Client: The target is a bacterial ABM domain-containing protein: MIYVIATIELEPGSREQFLAAFHALVPLVHAEQGCLEYGPAIDVATGLGPQLPLRSNVVTVMEKWESIEALKTHLIAPHMDEYRTKVSDIVLGMQLQVVEPA

The starting antibody Fv is: VH: QVQLVQSGAEVQKPGASVKVSCKASGYTFTDRSMNWVRQATGQGLEWMGWMNPYSGYTGYAQKFQGRVTLTRNTSISTAYMELTSLRSEDTAVYYCATDPGELFSFRFYIAYWGQGTLVTVSS VL: DIQLTQSPSSLSASVGDSVTITCRASQGVRHSLAWYQQRPGKVPEVLIYARSTLHSGVPSRFSGSGSGTDFTLTISSLQPEDVATYYCQKFKDGVMTFGQGTRLEIK

Here is the predicted structure of the unmutated complex.
């Protein structure tokens, strides 16, 4: 079992468009073998002192997969190809952290 | 060390079909998209389509829809492009080409090219 | 589909010159534009992706910029090995499109 955190940086003003495409993707990913959790998140203000500054052009994807093999199969699935083509012009970059329970 | 090695030159008559192969090495074949691009002598680059080698999913340029078929055999890491109903204007060098890697497929550009396959269509 | 129109169609310049090649899109394009170099008798090679990011191993004399419908490739100190045809490329809505090419020669 692994946790995956994807940080997706977007063109300013494009986050709503991105989330619309991403929400359509989510049910297809939930149907994949080995997907335990998969969903988008955005920064939220809490007033807590240690909180980092809010990022208005970022979407964080919170994921949990049964295995690294399940994650790799996910990344090349047909619905991922469709999703990436829809958002290709508004995604500036993506960083991925893959971690396991300690 | 990514390598794409294509099949040899072909001569065909109008109305025939051609199938070009592209053998990949130096990466996991199913991890990257495979594109096909052609170039007539002295002319520019023309994208024909792409294929996901894992799933077989394809997308085609409108100009080639109905005439081009992209396939693969994953057990030998080989992609294929078949073009039917050939005409003299299909004479070109045909390239297979792949993206830089699966992890950052938001980068829809081509990083590695095969050596090209000359297809000549003449009566 | 997006059409990409490059200008000029060809140019000739001297070693050490700065040259600029433009690519105009028929529709607005954000950042996902790439530039390729094809030397005589060679396969195309990527120079720049994401509008302005140099591909690994590409000399820093190459640069890309632009926004909206107008994009540029600049070579700031032309070298003899830069003799090539240069292409812009865009991917949008499942379609990859190349510009018609710009032939660069050195005097």
């Amino acid at each position: 079992m692994i946790y995956v955190i994807a940080t997706i940086e977007l063109e300013p003003g494009s986050r709503e468009q991105f989330l619309a495409a991403f929400h359509a993707l989510v049910p297809l990913v939930h149907a994949e073998q080995g997907c335990l959790e998969y969903g988008p998140a955005i920064d939220v203000a809490t007033g807590l002192g240690p909180q980092l500054p809010l990022r208005s052009n970022v979407v964080t994807v919170m994921e949990k997969w049964e295995s690294i093999e399940a994650l790799k199969t996910h990344l090349i699935a047909p619905h991922m190809d469709e999703y990436r083509t829809k958002v290709s012009d508004i995604v500036l970059g993506m960083q991925l952290q893959v971690v396991e329970p300690a | 060390q990514v390598q794409l090695v294509q099949s040899g030159a072909e001569v065909q008559k109008p109305g025939a079909s051609v199938k070009v192969s592209c053998k990949a090495s130096g990466y996991t074949f199913t991890d990257r998209s495979m594109n096909w691009v052609r170039q007539a002598t002295g002319q520019g680059l023309e994208w024909m389509g792409w294929m996901n080698p894992y799933s077989g999913y394809t997308g085609y340029a409108q100009k080639f829809q109905g005439r081009v078929t992209l396939t693969r055999n994953t057990s030998i890491s080989t992609a294929y492009m078949e073009l039917t109903s050939l005409r003299s204007e299909d004479t070109a060098v045909y390239y297979c080409a792949t993206d830089p890697g699966e992890l950052f497929s938001f980068r829809f550009y081509i990083a590695y090219w095969g050596q090209g396959t000359l297809v000549t269509v003449s009566s | 589909d997006i059409q990409l129109t490059q200008s000029p169609s060809s140019l000739s310049a001297s070693v050490g010159d700065s040259v600029t090649i433009t690519c105009r899109a028929s529709q607005g394009v954000r950042h996902s534009l790439a530039w390729y170099q094809q030397r005589p008798g060679k396969v195309p090679e990527v120079l720049i992706y994401a509008r302005s990011t140099l591909h690994s191993g590409v000399p820093s004399r190459f640069s890309g910029s632009g926004s909206g419908t107008d994009f540029t490739l600049t070579i700031s100190s032309l070298q003899p090995e830069d003799v090539a045809t240069y292409y812009c490329q865009k991917f949008k809505d499942g379609v990859m499109t190349f510009g018609q090419g710009t032939r660069l020669e050195i005097k």

Consultant: All structures and outcomes here are computed, and no experiment backs the judgments about binding.

Client: Numbering each chain sequentially, light-chain Leu33 in CDR-L1 has no steady target contact. Does Leu33Phe weaken binding?

Consultant: No, predicted binding is stronger, and this becomes the reference. Phe33 makes no steady contact either, but light-chain His31 and Ser32 gain backbone hydrogen bonds to target Asp89. Light-chain His31 loses its bond to target Glu11, and light-chain Lys90 its salt bridge to Asp89. The larger side chain may reposition the loop.

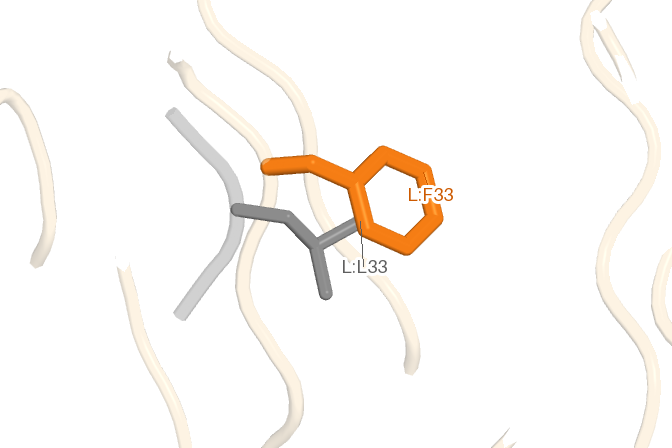
Light-chain Leu33Phe, with the old side chain gray, the new one orange, and no target residue, otherwise blue, near enough to draw. Only one of the repeated predictions is pictured each time, with dashes for its possible hydrogen bonds; the description keeps to bonds found in a majority of the models.

Client: Heavy-chain Phe108 in CDR-H3 rests on target Arg84, Thr85 and Ser88, and light-chain Gly94 grazes Thr85. Is the Phe108Leu + Gly94Ser candidate a stronger binder?

Consultant: No, it is predicted to be far weaker, with no reliable placement on the target. Leucine may cover this helix less well than a flat ring, though either mutation could be responsible.

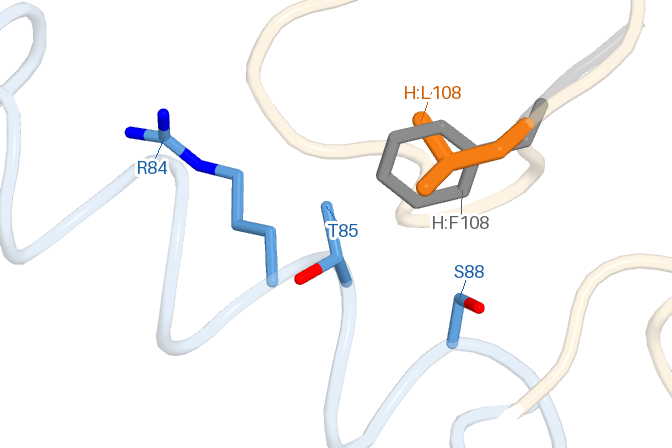
Heavy-chain Phe108Leu beside target Arg84, Thr85 and Ser88.

Client: Heavy-chain Ser55 touches target Pro78, and light-chain Arg51 forms a salt bridge with target Glu11. True or false: Ser55Asp + Arg51Thr binds less tightly than the reference.

Consultant: True, much less tightly in the prediction, and its position is uncertain. Removing a positive charge near Glu11 and adding a negative one near target Asp81 could both hurt on this acidic surface.

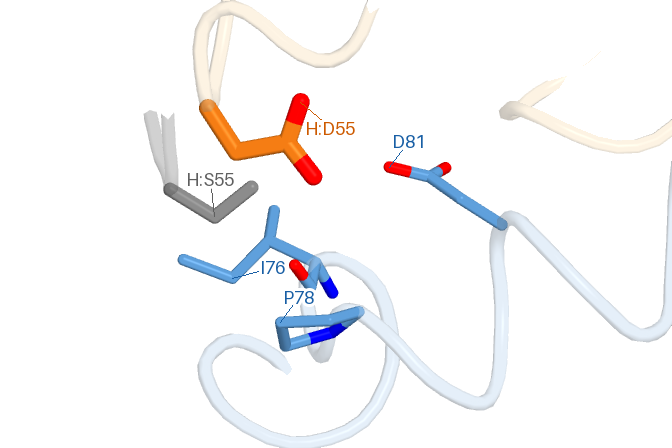
Heavy-chain Ser55Asp with target Ile76, Pro78 and Asp81.

Client: Heavy-chain Phe106 nestles against target Tyr83, Arg84, Val87, Val91 and Met94. Light-chain Ser32 hydrogen-bonds with target Ser88 and Asp89. Does Phe106Ile + Ser32Asn weaken binding?

Consultant: Yes, modelled binding is weaker, and no dependable arrangement emerges. Isoleucine may underfill the largely hydrophobic patch, or asparagine may disturb serine's bonds.

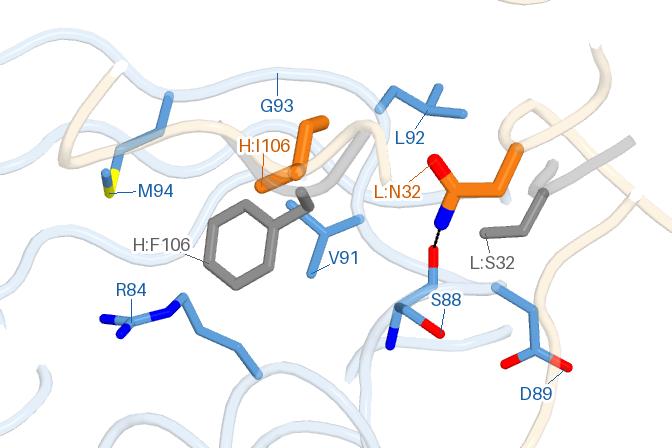
Heavy-chain Phe106Ile + light-chain Ser32Asn near target Arg84, Ser88, Asp89, Val91 and Met94.

Client: Light-chain Ser32 holds those same bonds, while light-chain Lys92 brushes target Asp89. Is Ser32Arg + Lys92Arg stronger?

Consultant: No, it is expected to be far weaker, and how it would sit is unclear. Arginine seems a natural partner for aspartate, but may be too bulky where serine approaches the target backbone. The mutation at 92 could also contribute.

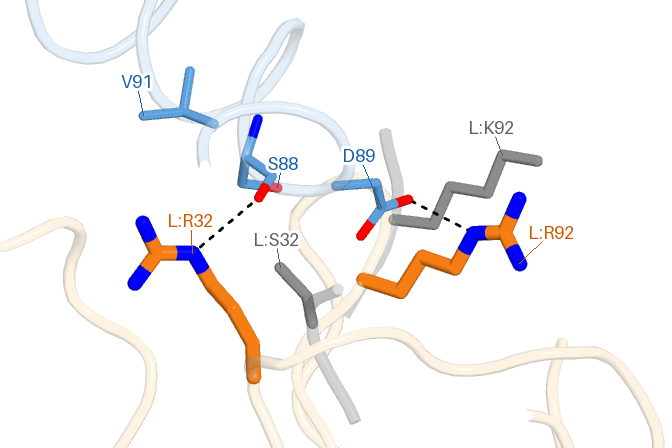
Light-chain Ser32Arg + Lys92Arg with target Ser88, Asp89 and Val91.

Client: Heavy-chain Leu103 lightly touches target Ile76 and Arg84, and heavy-chain Phe106 occupies its hydrophobic patch. True or false: Leu103Val + Phe106Glu binds less tightly.

Consultant: True, predicted binding falls sharply, leaving no trustworthy model of the complex. Burying glutamate among the target's valines and methionine is probably costly, although the shorter side chain at 103 may matter too.

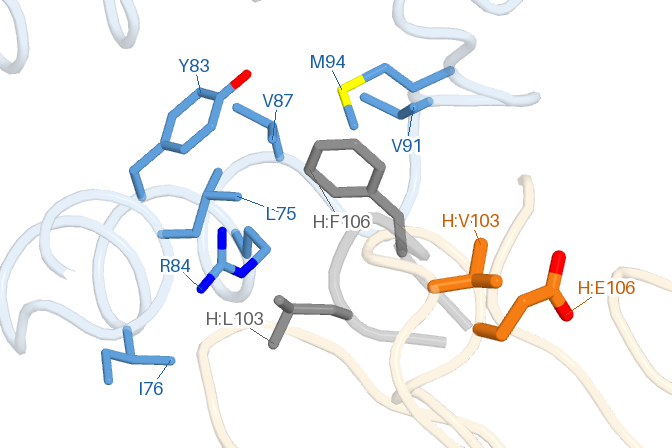
Heavy-chain Leu103Val + Phe106Glu, overlaid on the earlier design's pose, near target Ile76, Tyr83, Arg84, Val87, Val91 and Met94.

Client: Light-chain Val29 skims target Asp89. Light-chain His31 bonds to Asp89 through its backbone and lies against it and target Val91 and Leu92. Does Val29Ile + His31Asn weaken binding?

Consultant: No, computed binding is stronger, making this the reference. Ile29 still only skims Asp89. Asn31 keeps the Asp89 bonds and Leu92 contact, and adds a hydrogen bond to the Val91 backbone. A compact amide plausibly suits that exposed backbone, though Ile29 may share the credit.

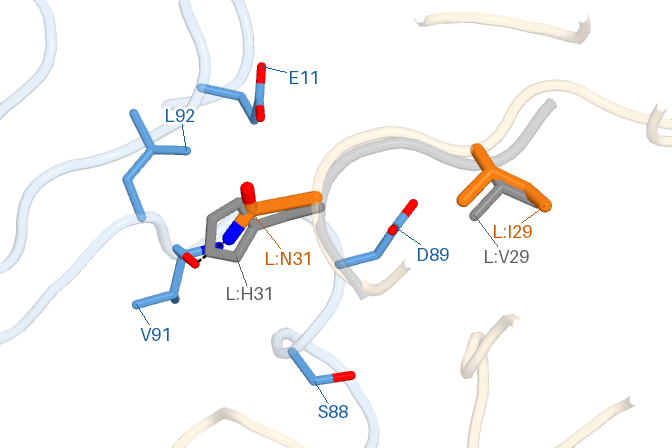
Light-chain Val29Ile + His31Asn near target Asp89, Val91 and Leu92.

Client: Heavy-chain Arg107 has no stable target contact, while light-chain Ser32 bonds with target Ser88 and Asp89. Is Arg107Asn + Ser32Asn stronger?

Consultant: No, it is predicted to be weaker. Asn107 stays out of contact, Asn32 merely grazes Ser88, and light-chain Arg30 and Asn31 lose backbone bonds to Asp89. New links, including a salt bridge from light-chain Lys92 to Asp89, apparently fail to compensate. Position 32 seems to need a small residue, though it never changes alone.

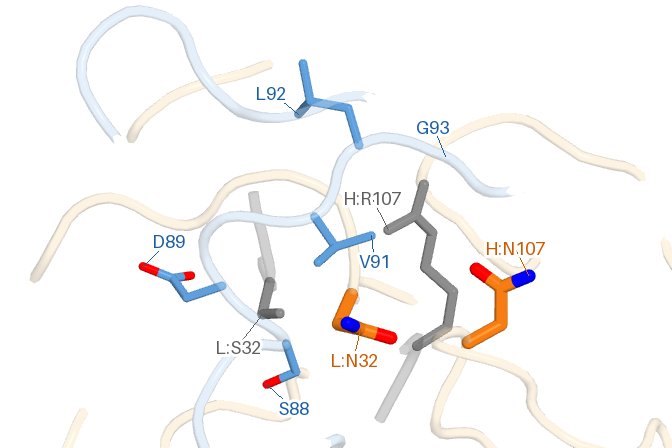
Light-chain Ser32Asn + heavy-chain Arg107Asn near target Ser88, Asp89 and Val91.

Client: In light-chain CDR-L3, Phe91 lies against target Thr85 and Ser88, and Gly94 just reaches Thr85. True or false: Phe91Val + Gly94Leu binds less tightly.

Consultant: True, according to the prediction. Leu94 contacts target Glu82 and Thr85 and makes a backbone bond to Thr85, but Val91 hardly reaches Ser88, and light-chain Ser32 loses its bond there. Losing the ring's coverage may outweigh what leucine adds.

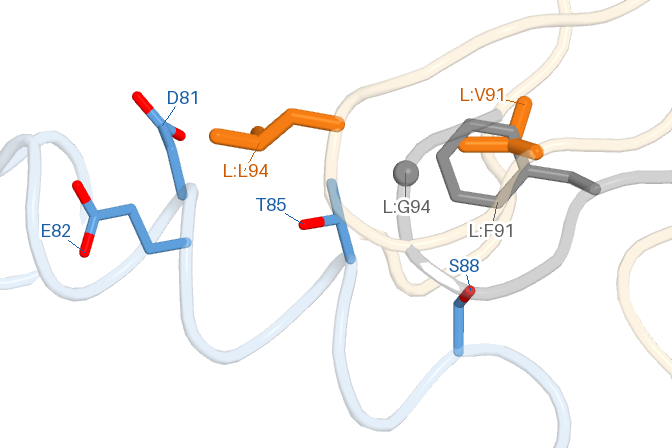
Light-chain Phe91Val + Gly94Leu with target Glu82, Thr85 and Ser88.

Client: Heavy-chain Gly101 and Ile110 in CDR-H3 have no lasting target contact. Does Gly101Ser + Ile110Pro weaken binding?

Consultant: No, predicted binding strengthens, and both mutations enter the reference. Neither new residue steadily touches the target, but heavy-chain Tyr57 gains contact with target Pro78, and light-chain Gly94 a backbone bond with target Thr85. Losing glycine and gaining proline could stiffen the loop in a useful shape.

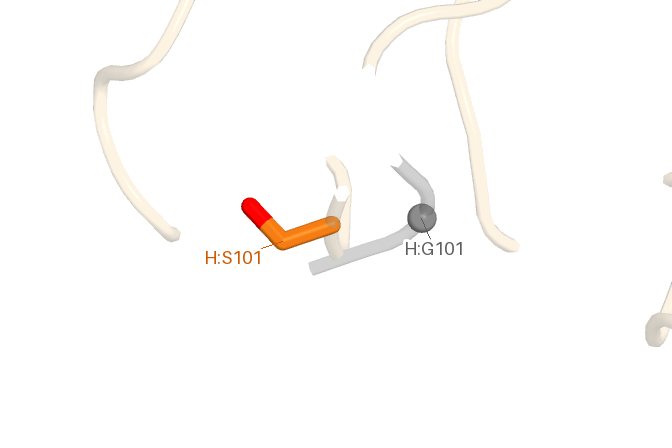
Heavy-chain Gly101Ser, with no target residue near enough to draw.

Client: Heavy-chain Asn52 hydrogen-bonds to target Asp81. Light-chain Arg30 forms a salt bridge with target Glu11, bonds with Pro12 and Asp89, and touches Ile90. Is Asn52Asp + Arg30Gly stronger?

Consultant: No, modelled binding is weaker. Asp52 puts a negative charge beside Asp81, and Gly30 retains only the backbone bond to Asp89. Repulsion and the missing arginine probably both hurt, despite a restored salt bridge from light-chain Lys90 to Asp89.

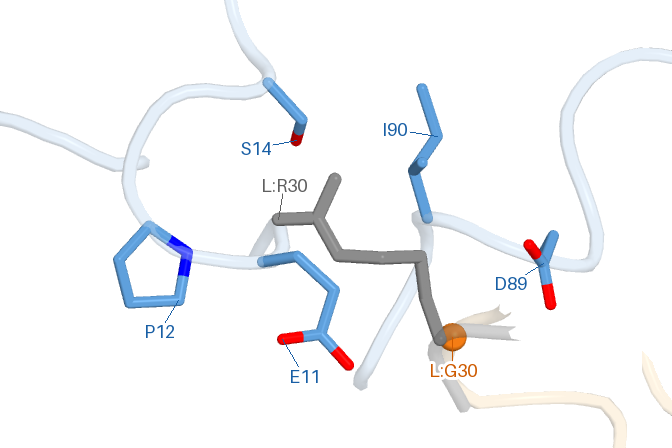
Light-chain Arg30Gly near target Glu11, Pro12, Asp89 and Ile90.

Client: Light-chain Met96 makes no consistent target contact. True or false: Met96Leu binds less tightly.

Consultant: False; predicted binding is roughly equal, and the reference stays. Leu96 also makes no steady contact. Light-chain Lys92 loses its contact with target Asp89, and light-chain Gly94 its bond with target Thr85, suggesting that these links are dispensable.

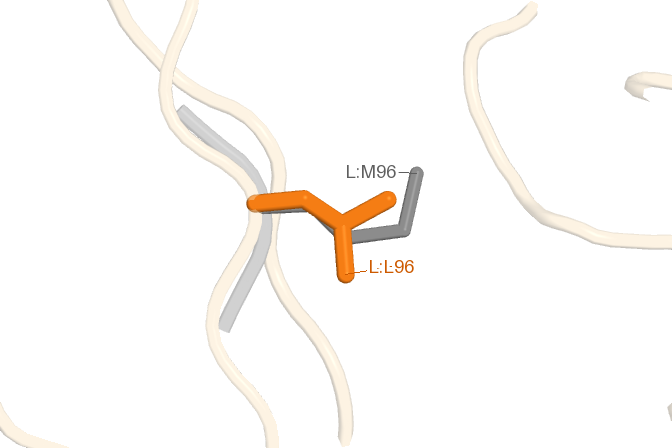
Light-chain Met96Leu, with no target residue within drawing range.

Client: Heavy-chain Phe106 and Phe108 together cover the target helix around Tyr83 to Ser88, with Phe106 also reaching Val91 and Met94. Does Phe106Thr + Phe108Ala weaken binding?

Consultant: Yes, it is predicted to be far weaker. Thr106 touches target Arg84, Ser88 and Val91 but gives up Tyr83, Val87 and Met94, while Ala108 loses steady contact entirely. Heavy-chain Phe104 picks up Met94, yet small side chains apparently cannot replace the surface these rings bury.

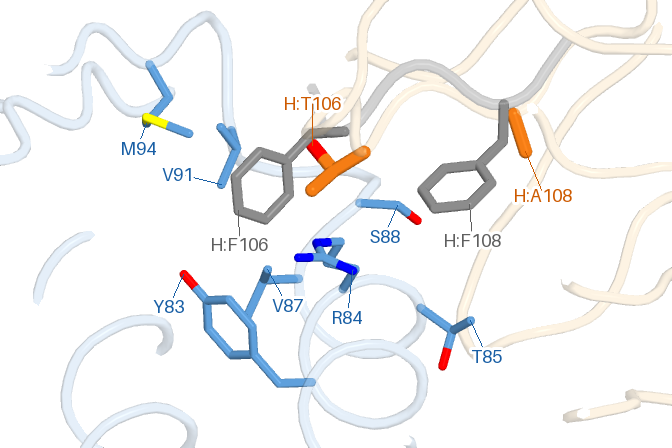
Heavy-chain Phe106Thr + Phe108Ala with target Tyr83, Arg84, Thr85, Val87, Ser88, Val91 and Met94.

Client: In heavy-chain CDR-H2, Tyr54 leans on target Ile76, and Gly56 has no steady contact. Is Tyr54Ile + Gly56Leu stronger?

Consultant: Yes, computed binding is stronger, so this becomes the reference. Ile54 still meets Ile76, and Leu56 makes no steady contact. Heavy-chain Trp50 leaves target Asp81, and the bond from light-chain Gly94 to target Thr85 disappears. Isoleucines can pack well together, but the contacts don't explain the gain.

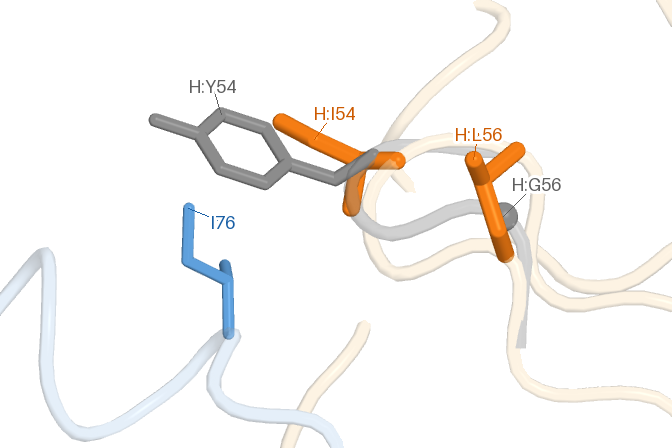
Heavy-chain Tyr54Ile + Gly56Leu beside target Ile76.

Client: Heavy-chain Tyr57 spans target Pro78, Asp81 and Glu82. True or false: Tyr57His binds less tightly.

Consultant: True, predicted binding is weaker, so tyrosine stays. His57 hydrogen-bonds to Asp81 and still touches Glu82, but loses Pro78. With only this mutation involved, broad ring packing appears to be worth more here than the added bond.

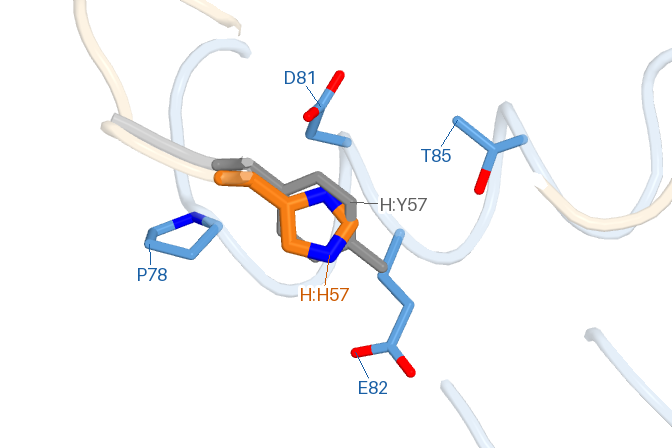
Heavy-chain Tyr57His with target Pro78, Asp81 and Glu82.

Client: Which design comes out best?

Consultant: It carries light-chain Val29Ile + His31Asn + Leu33Phe and heavy-chain Tyr54Ile + Gly56Leu + Gly101Ser + Ile110Pro. Its predicted binding is far better than the start's, with a confidently modelled interface.

Its sequence is: VH: QVQLVQSGAEVQKPGASVKVSCKASGYTFTDRSMNWVRQATGQGLEWMGWMNPISLYTGYAQKFQGRVTLTRNTSISTAYMELTSLRSEDTAVYYCATDPSELFSFRFYPAYWGQGTLVTVSS VL: DIQLTQSPSSLSASVGDSVTITCRASQGIRNSFAWYQQRPGKVPEVLIYARSTLHSGVPSRFSGSGSGTDFTLTISSLQPEDVATYYCQKFKDGVMTFGQGTRLEIK

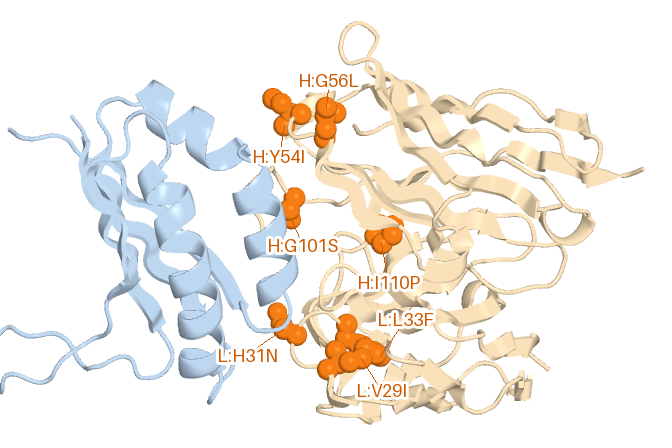
The whole final complex, with the target pale blue, the binder pale orange and side chains differing from the start as orange spheres.

Client: What does this target want from a binder?

Consultant: The predictions favor aromatic cover along its helical face: heavy-chain Phe106 in the patch around target Tyr83, Val87, Val91 and Met94, heavy-chain Phe108 and light-chain Phe91 around target Thr85 and Ser88, and heavy-chain Tyr57 over target Pro78. Heavy-chain 54 can meet target Ile76 with an aliphatic side chain.

They also favor small, neutral hydrogen-bonding residues: light-chain Asn31 and Ser32 along target Ser88 to Val91, and heavy-chain Asn52 and Ser55 at target Asp81. Light-chain Arg30 and Arg51 supply positive charge near target Glu11. Loop positions without direct contact are worth varying too.

They argue against shrinking the rings at heavy-chain 57, 106 and 108 or light-chain 91, enlarging light-chain Ser32, removing those arginines, or placing acidic residues near Asp81 or in the hydrophobic patch. Most of this rests on paired mutations, so individual contributions remain inferences.